Point mutations in a minibinder against a helix-turn-helix domain-containing protein

The target was a helix-turn-helix domain-containing protein, represented by this sequence: MAAEKPGDRSGAVSNATPGSQFLTVAEVASLMRVSKMTVYRLVHSGELPAVRVGRSFRVHAKAVHDYLETSYFDVG

The starting design was a 71-residue minibinder: GPEEIEARFSPEKRRTLARVRREARRARSKRQARRIVRRVRRRFAGSTIFMIVVIVPVRNIYRAAQAAANQ

Backbone model:
């Protein structure tokens, strides 16, 4: 298992499995158009569920979707 | 980043996103914003990443409407 990928790769998300992706904090920040600091704050507060994978956080795409729906749309 | 994610969308999804962005720029109310998202969800409910990308431009409508309501 060659786990040497210290971020020297371009296009890393092109091979992601559709429909059930886990996202990095950087990807979440990019999709939501907010800073990484904002995403870390949401994770630490529990508002955005995340899992630790090694030394980093991963956020399920559904959690991001649900956060945006709940935070910005009061569906009635 | 978001450009790489969008490149993976089907042509139909890309056309839909362009329309959403135009509609979001013109929408002036929460009701209009909800209608945009609901229409897209009806067709693309199983595409979670796509729905995230759709919701973000609509978010600005809610923020503008919220600010106006607080005035």

All complexes of target and binder were modeled, and the binding outcomes drawn from them are predictions rather than measurements.

The first step was T48I, in the fourth helix of the binder, where the threonine rested against target A61. The score did not separate the variant from the starting design. Isoleucine kept the contact with A61, while binder I55 lost its contact with target L68. A more hydrophobic side chain apparently offered no net gain here, and T48 was retained.

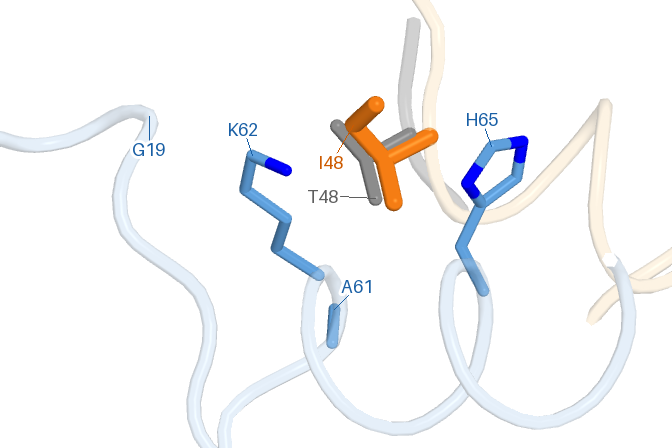
T48I with target G19, A61, K62 and H65, showing the old side chain in gray, the new one in orange and target residues in blue. Dashes in these pictures mark polar contacts in a single prediction; the text follows the consensus of the predictions, so the two can differ.

Further along that helix, V56F replaced a valine that lay against target M32 and R33. The calculation disfavored the mutation, and the binder could no longer be placed on the target with confidence. The aromatic ring was probably too large for a site that accommodated a compact, branched side chain.

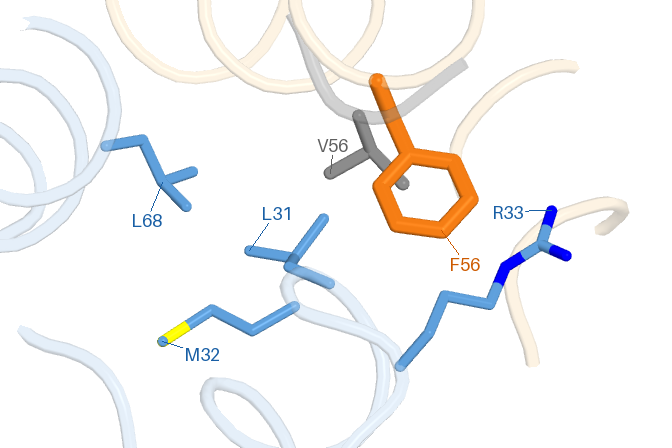
V56F beside target L31, M32, R33 and L68.

I49E put a glutamate in place of the fourth-helix isoleucine that contacted target L23. This variant was far inferior by the score and yielded no reliable binding arrangement. A likely reason was the cost of taking a carboxylate out of water and setting it against a nonpolar surface.

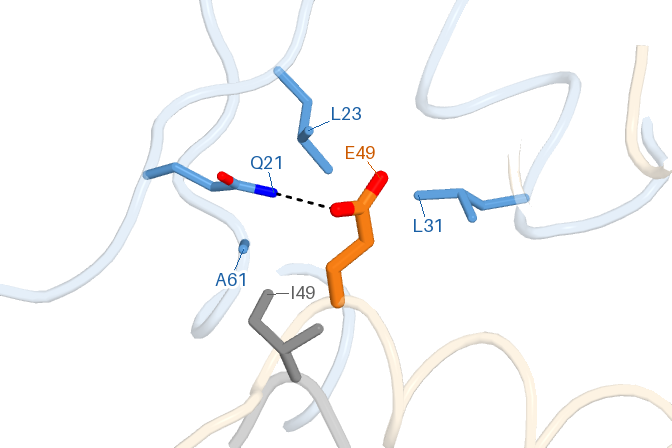
I49E with target Q21, L23, L31 and A61.

In the first helix, R8A shortened an arginine that leaned on target S14. The calculation neither favored nor disfavored it. Alanine made no consistent contact with the target, which suggested that the contact with S14 had contributed little. The starting design remained the best so far.

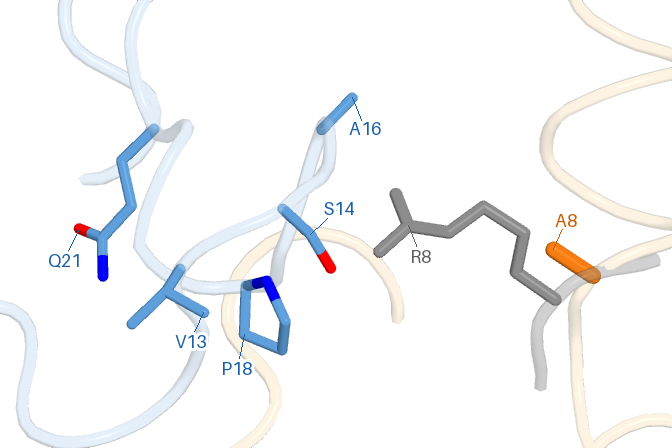
R8A near target V13, S14, A16, P18 and Q21.

R41F changed a third-helix arginine that formed a salt bridge with target E69. The result was inferior by the score, and the modeled placement of the binder became uncertain. Either the loss of a polar side chain or the arrival of a rigid ring could have been responsible.

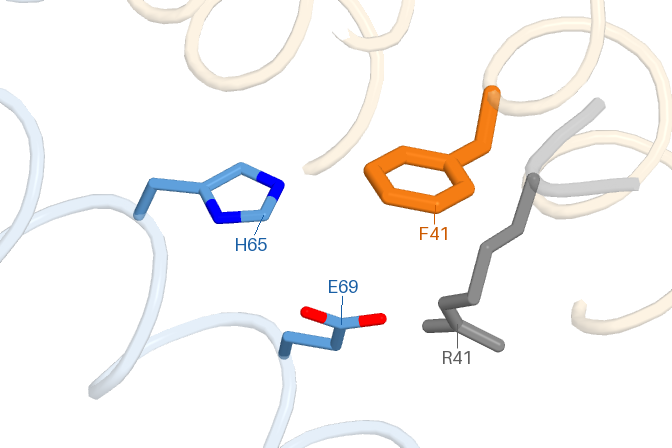
R41F opposite target H65 and E69.

I49F again altered the isoleucine in contact with target L23, this time to an aromatic residue. The calculation strongly disfavored it, and no dependable complex emerged. Taken with I49E, this suggested that hydrophobicity alone was insufficient at binder position 49, and that the size and shape of isoleucine also mattered.

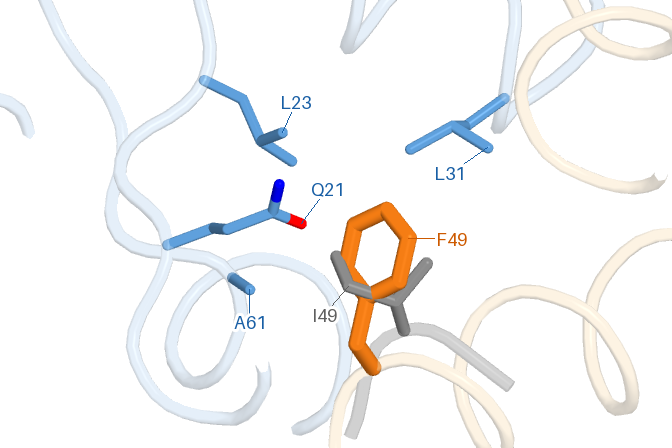
I49F, laid onto the earlier design's pose, with target Q21, L23, L31 and A61.

R59H replaced a fourth-helix arginine that hydrogen-bonded to the backbone of target M32 and lay against target Y72. The variant was superior to the starting design by the score and became the best design so far. The binder shifted on the target, and histidine contacted target Y72 and F73 without making the backbone hydrogen bond. Its compact ring may have suited this aromatic pair better than a long, charged side chain did, although the shift itself could also have contributed.

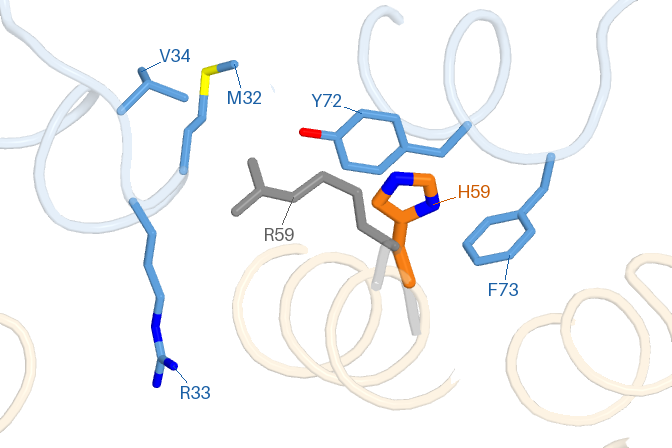
R59H among target M32, R33, V34, Y72 and F73.

On the R59H design, R41E reversed the charge of the arginine paired with target E69. The calculation favored this mutation, making R59H+R41E the best design so far. The glutamate formed a hydrogen bond with target H65, while sitting close to the like charge of E69. The new bond may have helped offset that repulsion, but the contacts alone did not establish the cause of the gain. The salt bridge was evidently dispensable in this design.

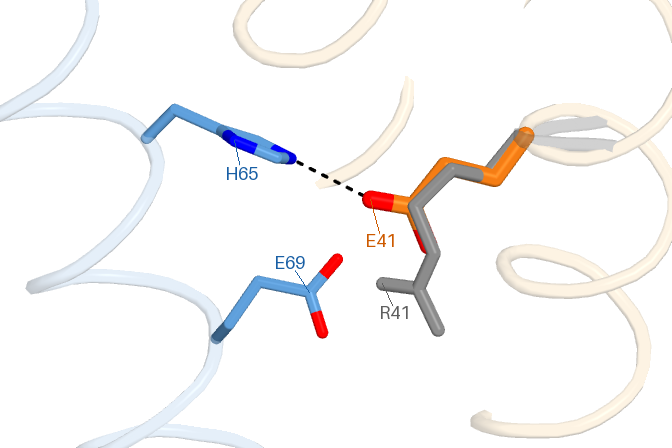
R41E with target H65 and E69, the old binder laid onto the new pose.

N60E introduced an acid in the fourth helix, where the asparagine only grazed target R33. By the score, it was level with the best design so far and was not kept. The glutamate both packed against R33 and formed a salt bridge with it. Such surface ion pairs often gain little over the hydration they replace, which may have been the case here.

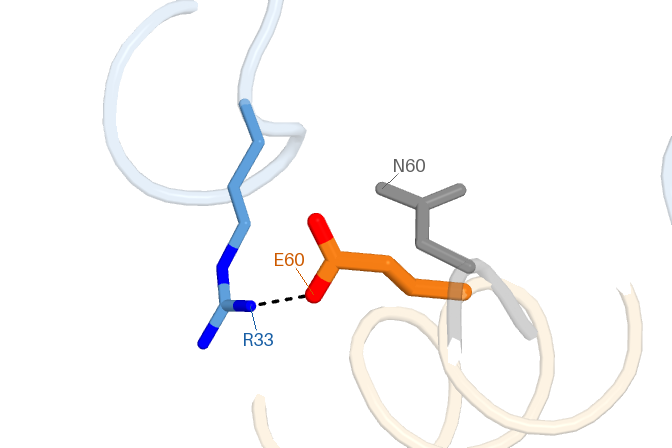
N60E next to target R33.

R38E reversed a charge in the third helix, at an arginine with no persistent target contact. The variant proved far inferior by the score. Glutamate did not engage the target either, but the binder moved and its I55 lost contact with target Y72. The effect was presumably indirect, perhaps through longer-range electrostatics or altered interactions within the binder.

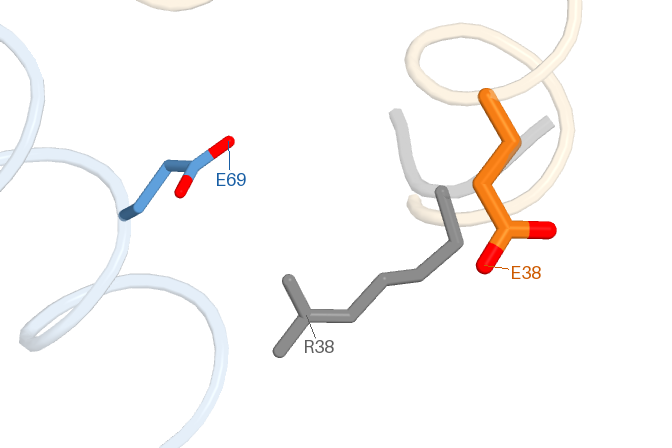
R38E shown with target E69.

In the second helix, K13F exchanged a lysine that made no regular contact with the target for phenylalanine. This was strongly disfavored by the calculation. The new residue also stayed off the interface, so the contacts did not explain the result.

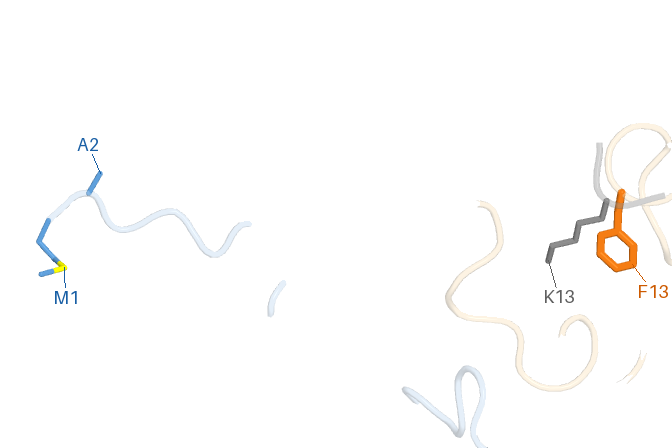
K13F shown with target M1 and A2.

I55T placed a smaller, polar residue in the fourth helix, where isoleucine was nestled against target L68, E69 and Y72. The score put it far below the best design so far, and the model gave no trustworthy placement of the binder. Threonine preserves the branching of isoleucine but offers less nonpolar surface, so the loss probably reflected a need for hydrophobic packing against this target helix.

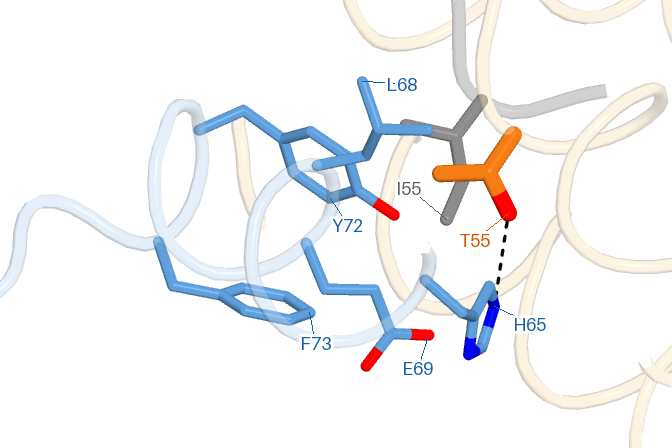
I55T facing target H65, L68, E69, Y72 and F73.

At the amino terminus of the binder, G1V added a side chain to a glycine that just brushed target S30. The calculation disfavored it by a wide margin. Valine did pack against S30, so a closer contact accompanied a poorer prediction, and the interface offered no clear reason.

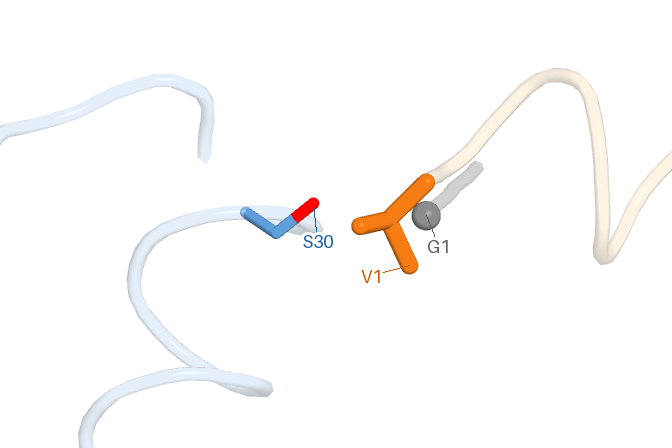
G1V with target S30, the old binder laid onto the new pose.

E41W replaced the binder glutamate that hydrogen-bonded to target H65 near E69. It was inferior by the score. Tryptophan made only glancing contact with H65, and binder I55 no longer touched target E69. Together with R41F, this suggested that bulky aromatic residues were a poor match for this polar part of the target.

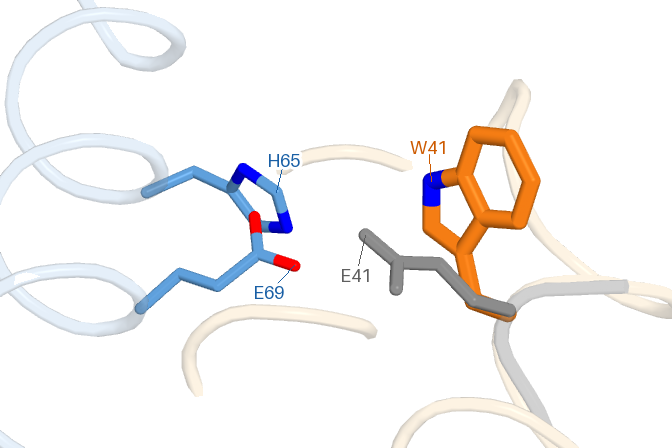
E41W opposite target H65 and E69.

K13E revisited the second-helix lysine that lacked a stable target contact, now reversing its charge. The variant was far inferior by the score. Glutamate found no partner on the target, and the contact between binder I55 and target E69 was lost. Since both an aromatic and an acidic replacement fared badly, the lysine may have supported the binder's fold or charge balance, though the contacts could not confirm this.

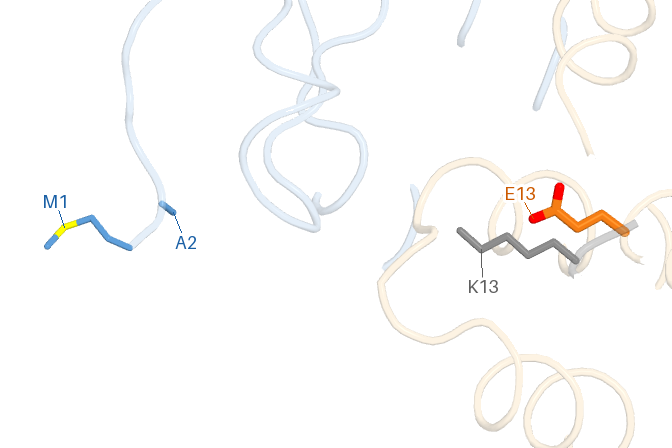
K13E shown with target M1 and A2.

P57S replaced a proline within the fourth helix that had no sustained contact with the target. The calculation favored the mutation, and R59H+R41E+P57S became the best design so far. Serine likewise made no lasting contact, and binder I55 lost its packing against target Y72, so added contacts did not account for the gain. Proline lacks the amide hydrogen needed for regular helical hydrogen bonding, and its removal may have eased strain in the helix that carried most of the interface.

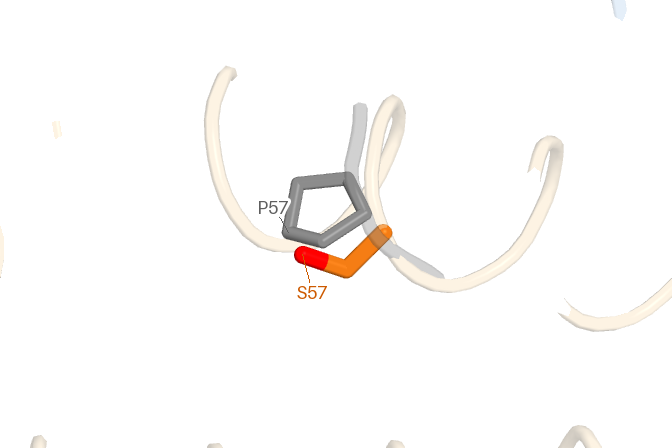
P57S, with no target residue close enough to be drawn.

E3K reversed the charge of a first-helix glutamate that did not consistently touch the target. The score was essentially unchanged, and the mutation was not carried forward. Lysine also remained clear of the target, consistent with a position that tolerated either charge.

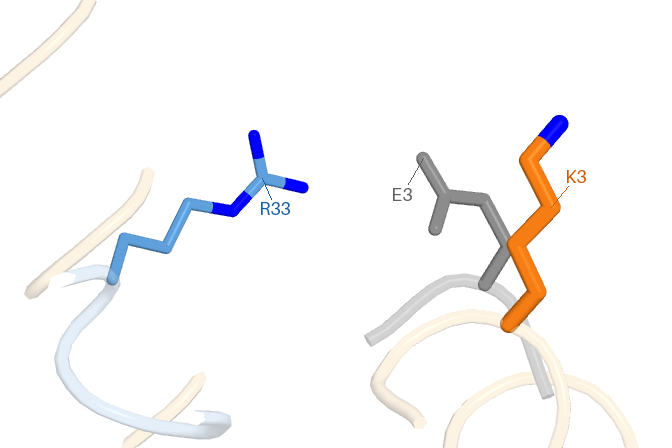
E3K shown with target R33.

E41D shortened the binder glutamate that hydrogen-bonded to target H65 and lay near target E69. The calculation showed no preference, and glutamate stayed. Aspartate remained close to the like charge of E69 but lacked the hydrogen bond, which argued against that bond being essential.

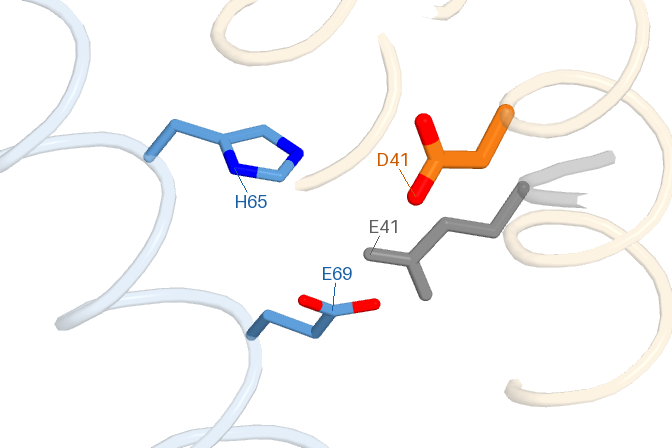
E41D beside target H65 and E69.

E41R restored the original arginine in place of the same glutamate, with its bond to target H65 and its proximity to E69. The two designs were comparable by the score, so E41 was again retained. Arginine hydrogen-bonded to H65 and regained the salt bridge with E69. The earlier advantage of glutamate thus did not reappear once P57S was present, suggesting that the preference depended on the rest of the binder.

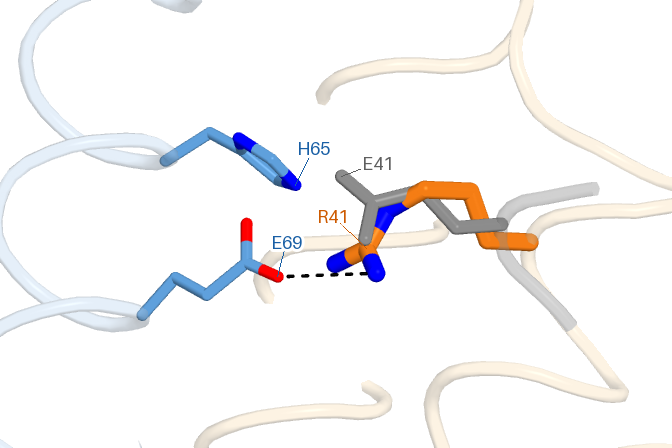
E41R beside target H65 and E69.

The best design overall was R59H+R41E+P57S, which was far superior to the starting design by the score and had a confidently predicted interface. Its sequence was: GPEEIEARFSPEKRRTLARVRREARRARSKRQARRIVRRVERRFAGSTIFMIVVIVSVHNIYRAAQAAANQ

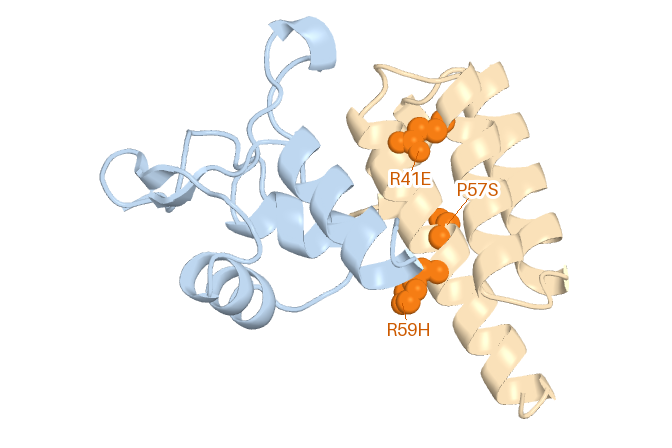
The whole final complex, with the target in pale blue, the binder in pale orange and the side chains changed by R59H+R41E+P57S as orange spheres.

Overall, the predictions favored a binder whose fourth helix laid branched aliphatic side chains on the target's nonpolar surface. In the final model, binder I49 contacted target L23 and L31, binder I52 met target L31, V64 and H65, binder I55 met target H65 and L68, and binder V56 met target M32 and R33. Isoleucine was preferred at 49 and 55 and valine at 56 over the replacements tried, while I52 was never varied. On the same helix, the calculation favored histidine at 59, against target Y72, and serine over proline at 57. Position 48 accepted threonine or isoleucine.

The binder's third helix added K30, R34 and V37 around target F73, with K30 and R34 also making polar contacts to target D74, although none of these was tested by mutation. Binder position 41, facing target H65 and E69, appeared to need a polar side chain, and either charge served in the final design. The predictions argued against aromatic residues at binder positions 41, 49 and 56, an acid at 49 and a small polar residue at 55. They also favored leaving G1, K13 and R38 in place despite their having little or no target contact, and gave no reward for an extra salt bridge to target R33.